The target is the energy transducer TonB from Xanthocytophaga flavus.

Target sequence: MPEFPGGVQAMHSFFKKNLQWPSNKTDIGGVVFVNFLIKPDGSIVEPGIAKGLTPDFDAEAIRVIKLMPNWIYPENPDETQLQGMRCSLPIRFSQK

Starting minibinder, the first parent: MMTEKEFEKRKLKIAEKYEKPGKEFYFLFMEKGDDVVIQRPEGDDSYTDEEIEEMRKEFKKLVKEFRESQKQ

Here is the predicted structure of the unmutated complex.
Amino acid sequence: MPEFPGGVQAMHSFFKKNLQWPSNKTDIGGVVFVNFLIKPDGSIVEPGIAKGLTPDFDAEAIRVIKLMPNWIYPENPDETQLQGMRCSLPIRFSQK
Amino acid sequence: MMTEKEFEKRKLKIAEKYEKPGKEFYFLFMEKGDDVVIQRPEGDDSYTDEEIEEMRKEFKKLVKEFRESQKQ
């Protein structure tokens, strides 16, 4: 299975470090549900919003998805992995 | 008959069903053909293995249903 360098825990830390709260929002939070495709070379393509909150939160989620390092793909991928792996990720915006 | 929008809405609904306050970005849902893999942080004991397996089965059922609707 493709994996973020350092695993899901490192991915969680990456988003926590890189997500920025829109400066004009104080108590509106929630979850932005994003999709993306991981290609066999580890690159992230087709980032998109499956369910958004506001344009500001949605844009920030996409920005950080594009900042992800290349994922680590297995050295002998099977035929389903060779076509890429579609991923869904809930990104929670919380100030608390 | 299932649109991509409805498929994504149902995925979110499953995730919200299992979501617990205070957890951020701890579920990664990966579609591998008709199968679904869920990844979570190591050492996270907020969820039992049984809860994760139940969630995975719901996602797998939905993915299969979506793919079957696409074969018309």

All structures here are computed, and their effects on binding are predictions that no experiment has tested.

## Mutant 1

How does the binder fare with glutamine in place of Leu12, leucine in place of Ala15 and leucine in place of Met30?

Prediction: Modelled binding is essentially unchanged, and the parent stays. Position 12 loses target Phe33 while Leu15 picks it up, possibly compensating. Leu30 keeps target Met1 and Cys87 but loses Pro2 and Met85.

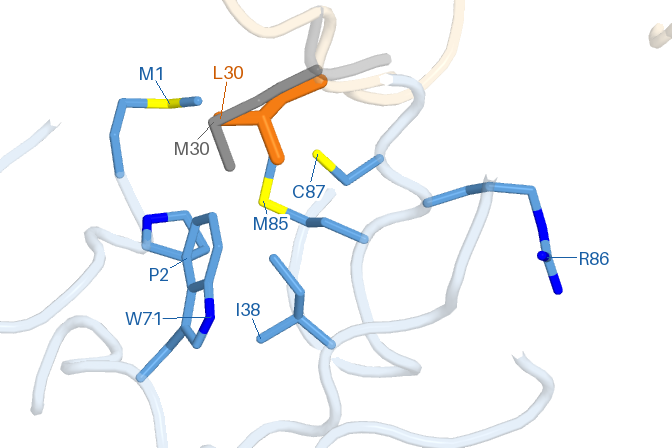
Leucine (orange) in place of Met30 (gray), with target Met1, Met85 and Cys87 (blue). Only one of the repeated predictions is pictured each time, with dashes for its possible hydrogen bonds; the description keeps to bonds found in a majority of the models.

## Mutant 2

What follows from threonine in place of Leu12, leucine in place of Glu24 and isoleucine in place of Met30?

Prediction: The mutant roughly ties in silico and is not kept. Thr12 adds target Ala50, loop position 24 moves from target Arg92 to His12, and Ile30 loses target Pro2.

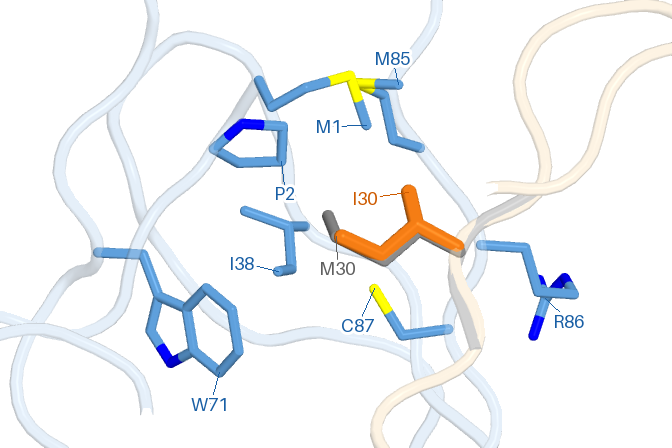
Isoleucine in place of Met30, with target Met1, Pro2 and Met85.

## Mutant 3

What about aspartate in place of Lys11, lysine in place of Glu24 and tyrosine in place of Phe29?

Prediction: Computed binding is greatly reduced, with no reliable placement of the binder. In the parent, Lys11 and Phe29 hydrogen-bond to target Ser88, and Glu24 touches target Arg92. Lysine might repel that arginine, but no substitution is isolated.

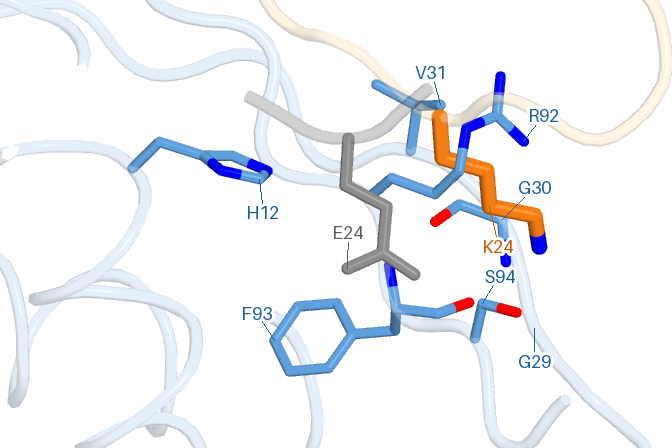
Lysine in place of Glu24, overlaid on the parent's pose, with target His12 and Arg92.

## Mutant 4

What happens with aspartate in place of Phe25, glutamine in place of Leu28 and glutamine in place of Pro41?

Prediction: The modelled interaction gets weaker, and its geometry is uncertain. The parent's Leu28 rests against target Met11, Trp71 and Leu89, a hydrophobic patch that probably suits a polar amide poorly.

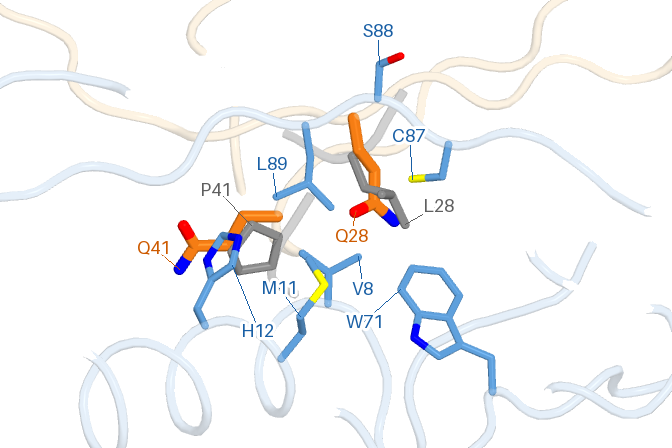
Glutamine in place of both Leu28 and Pro41, with target Val8, Met11 and Trp71.

## Mutant 5

What comes of valine in place of Leu12, arginine in place of Lys23 and valine in place of Phe29?

Prediction: Computed binding is greatly improved, and this becomes the parent. Val12 adds target Ala50 to Phe33 and Lys51, Arg23 reaches target His12, and Val29 keeps only the backbone hydrogen bond to target Ser88, which Lys11 stops bonding. Binder Ala15 and Glu16 now meet target Phe33, so smaller side chains may let the helix settle closer, though the credit cannot be divided.

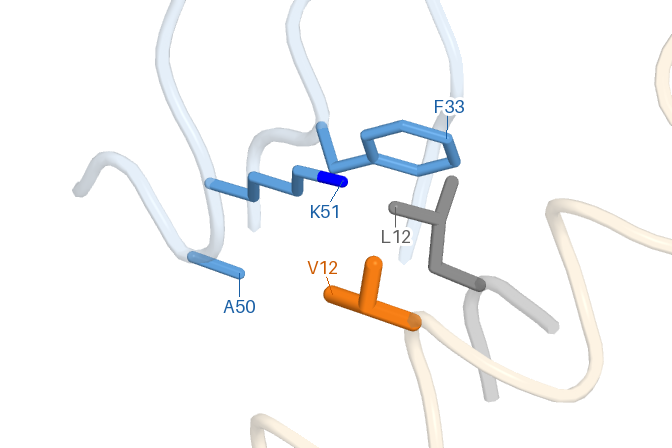
Valine in place of Leu12, with target Phe33, Ala50 and Lys51.

## Mutant 6

What does phenylalanine in place of Met30 do?

Prediction: Expected binding is about the same, so the parent stays. This strand position trades target Pro2 for Ile38 while keeping Met1, Trp71, Met85 and Cys87, suggesting room for different hydrophobic shapes.

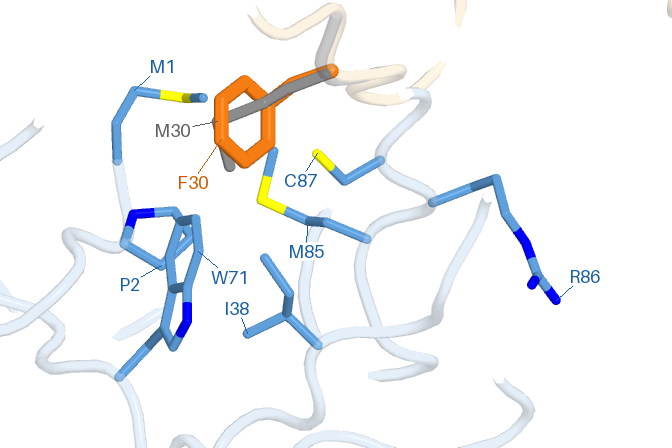
Phenylalanine in place of Met30, with target Ile38, Trp71 and Met85.

## Mutant 7

How does serine in place of Ala15 compare?

Prediction: It performs like the parent in silico and is set aside. Either small side chain lies against target Phe33, and the hydroxyl finds no new partner.

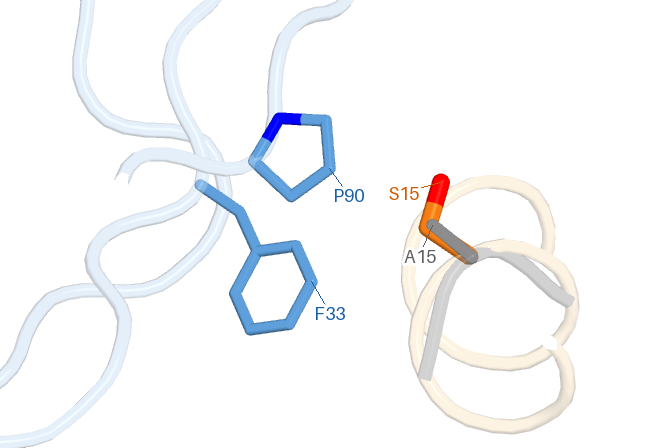
Serine in place of Ala15, with target Phe33 and Pro90.

## Mutant 8

What is the effect of tyrosine in place of Phe25?

Prediction: The modelled interaction holds steady, and Phe25 stays. Both rings contact target Met11, His12, Phe15 and Leu89. Tyrosine exchanges packing against target Val8 for a hydrogen bond to its backbone, without evident benefit.

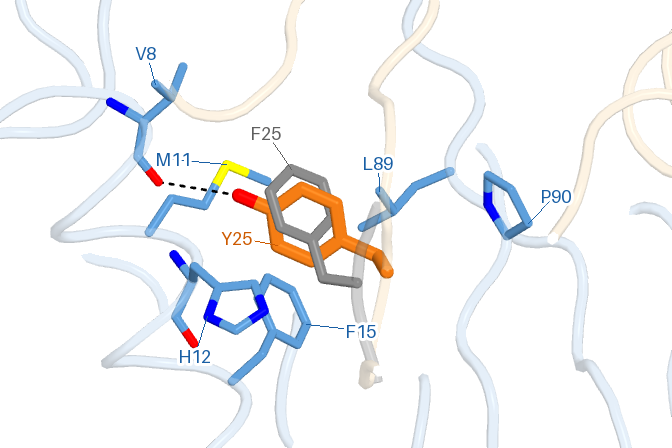
Tyrosine in place of Phe25, with target Val8, His12 and Phe15.

## Mutant 9

What about methionine in place of Ala15?

Prediction: Computed binding is effectively unchanged, so alanine remains. The longer side chain reaches beyond target Phe33 to Ser88 and Leu89, while binder Leu28 trades target Leu89 for Cys87. Packing may simply be redistributed.

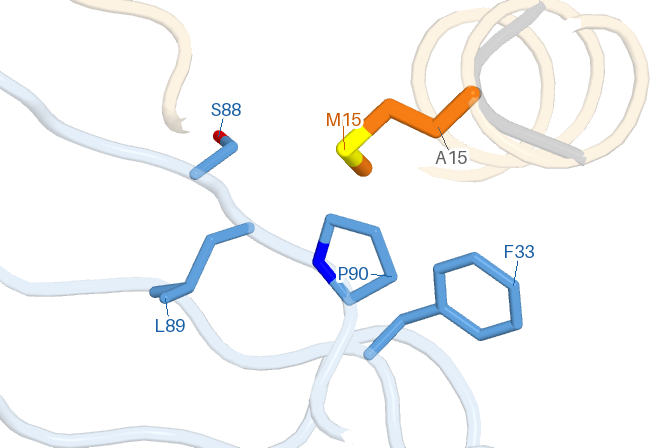
Methionine in place of Ala15, with target Phe33, Ser88 and Leu89.

## Mutant 10

What follows from leucine in place of Val12 and alanine in place of both Glu24 and Glu31?

Prediction: The mutant badly underperforms in silico and has no dependable pose. The parent's Glu24 touches target Leu19, and its Glu31 touches target Arg86. Alanine could keep their backbone hydrogen bonds but probably loses this packing, and Leu12 may also contribute.

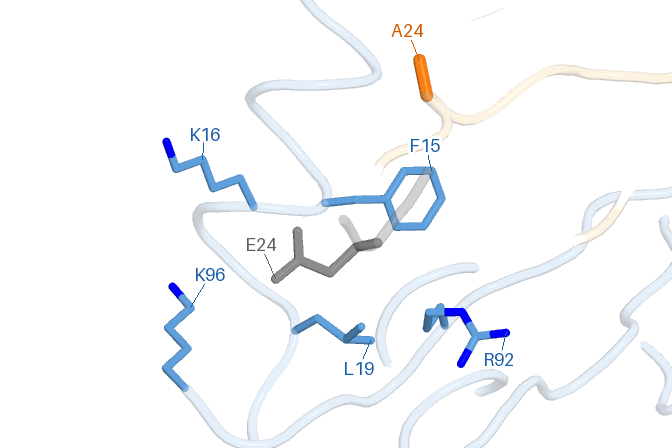
Alanine in place of Glu24, overlaid on the parent's pose, with target Leu19 and Arg92.

## Mutant 11

What happens with glutamate in place of Lys11, isoleucine in place of Val12 and glutamate in place of Lys20?

Prediction: The modelled interaction gets much weaker, despite new salt bridges from binder Glu8, Glu11 and Glu31 to target Arg86. Ile12 loses target Phe33, and the binder's loop loses packing against target His12, Leu19 and Arg92. These losses may outweigh the charge pairs.

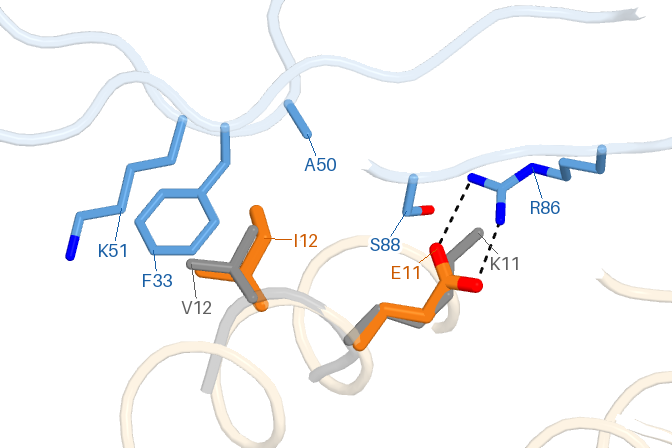
Isoleucine in place of Val12 and glutamate in place of Lys11, with target Phe33 and Arg86.

## Mutant 12

How does proline in place of Met30 compare?

Prediction: Expected binding is reduced. The binder shifts, and position 30 loses target Met1, Pro2, Trp71 and Cys87, touching only Thr80 and Met85. Proline probably distorts the strand and lacks the reach to fill this site.

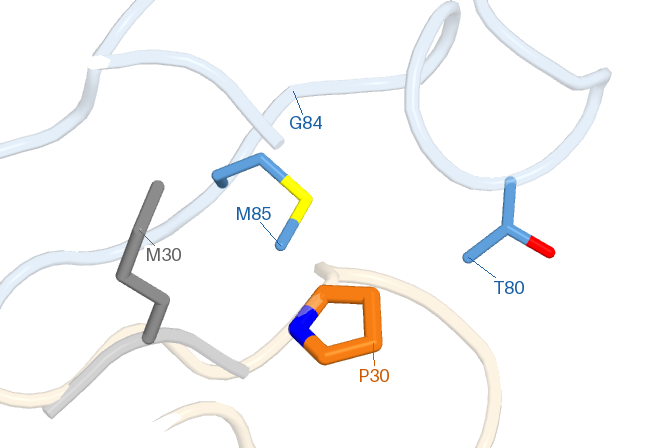
Proline in place of Met30, with the parent overlaid on the new pose near target Thr80 and Met85.

## Mutant 13

What does isoleucine in place of Glu24 do?

Prediction: The modelled interaction gets stronger, making this the parent. Position 24 keeps its backbone hydrogen bond to target Arg92 and moves from target Leu19 to Phe15 and Lys16. A branched hydrocarbon plausibly suits that ring and lysine's aliphatic stem. The gain comes although binder Arg23 leaves target His12.

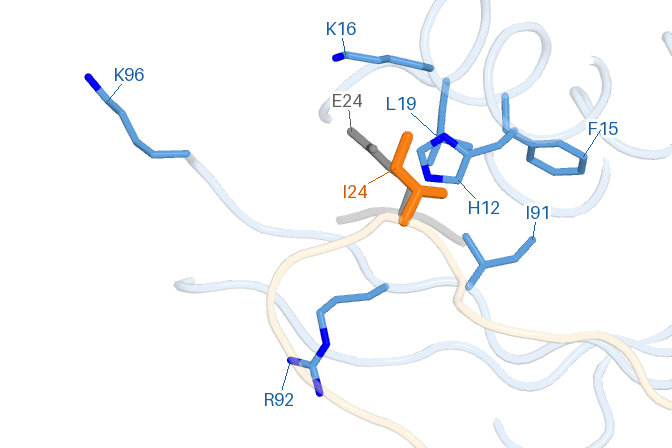
Isoleucine in place of Glu24, with target Phe15, Lys16 and Arg92.

## Mutant 14

What comes of leucine in place of Val12, phenylalanine in place of Val29 and isoleucine in place of Lys32?

Prediction: Computed binding is sharply reduced. Leu12 loses target Ala50, Phe29 again leans on target Ser88, and Ile32 forfeits the salt bridge to target Asp78 and most nearby packing. The restored bulk, the lost charge or both could be responsible.

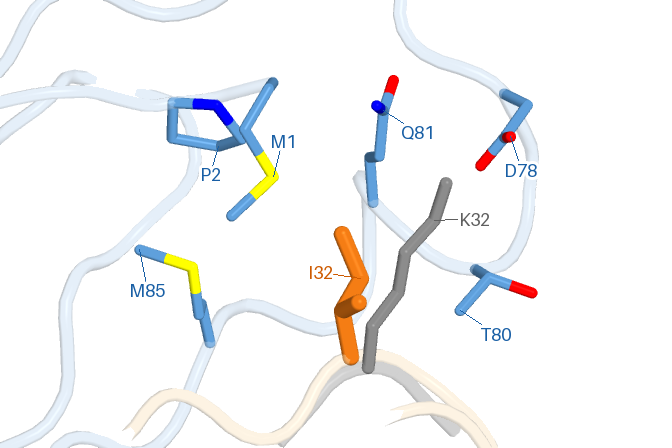
Isoleucine in place of Lys32, with target Asp78, Thr80 and Gln81.

## Mutant 15

How does the binder fare with histidine in place of Phe25, isoleucine in place of Leu28 and arginine in place of Lys32?

Prediction: It underperforms the parent in silico. Arg32 preserves the salt bridge to target Asp78, but positions 25 and 28 both lose target Val8 and Met11. Uncovering that hydrophobic surface may cost more than Ile28 gains at target Phe36, Cys87 and Leu89.

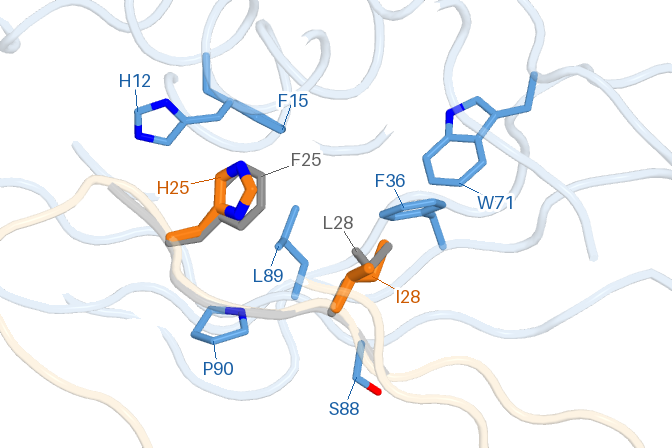
Histidine in place of Phe25 and isoleucine in place of Leu28, with target Phe15, Trp71 and Leu89.

## Mutant 16

What about tryptophan in place of Glu16, tyrosine in place of Ile24 and leucine in place of Pro41?

Prediction: The modelled interaction weakens. Trp16 gains target Val31 but loses the salt bridge to target Lys51, Tyr24 trades target Phe15 for Leu19, and Leu41 still meets target Val8. The binder's loop also sheds contacts with target Pro90 and Arg92, perhaps displaced by the larger rings.

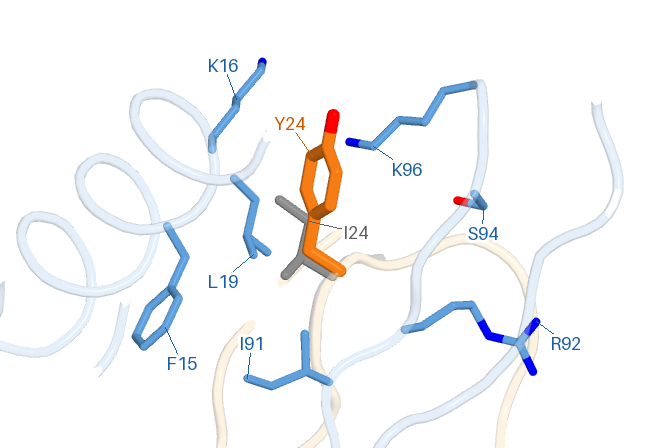
Tyrosine in place of Ile24, with target Phe15, Lys16 and Leu19.

## What the predictions favor

The best design is mutant 13, which far outperforms the start in silico and carries Val12, Arg23, Ile24 and Val29.

Final sequence: MMTEKEFEKRKVKIAEKYEKPGRIFYFLVMEKGDDVVIQRPEGDDSYTDEEIEEMRKEFKKLVKEFRESQKQ

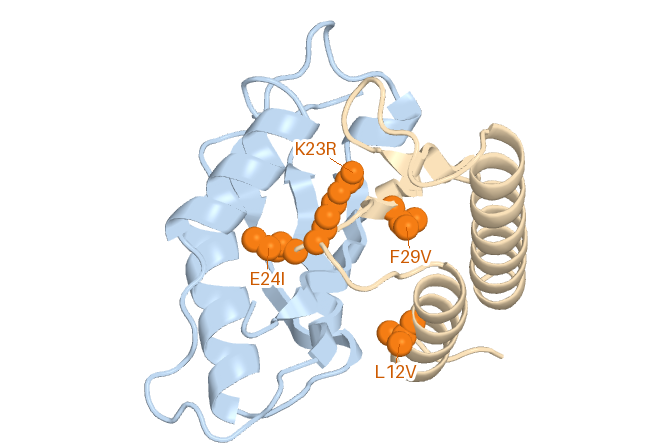
The final complex, with the target pale blue, the binder pale orange and substituted side chains as orange spheres.

The predictions favor a binder anchored by backbone hydrogen bonds from positions 24, 29 and 31 to target Arg92, Ser88 and Arg86, with hydrophobic packing alongside. Isoleucine at 24, against target Phe15 and Lys16, is the only gain shown in isolation. Position 25 suits phenylalanine or tyrosine, position 30 accepts methionine or phenylalanine, and position 15 tolerates alanine, serine or methionine.

Combined substitutions suggest, less directly, valine at 12 and 29, leucine at 28, a positive residue at 32 for target Asp78, and glutamate at 16 for target Lys51.

The models argue against proline at 30 and, more tentatively, against aspartate or histidine at 25, glutamine at 28, and extra salt bridges to target Arg86 that come at the expense of packing.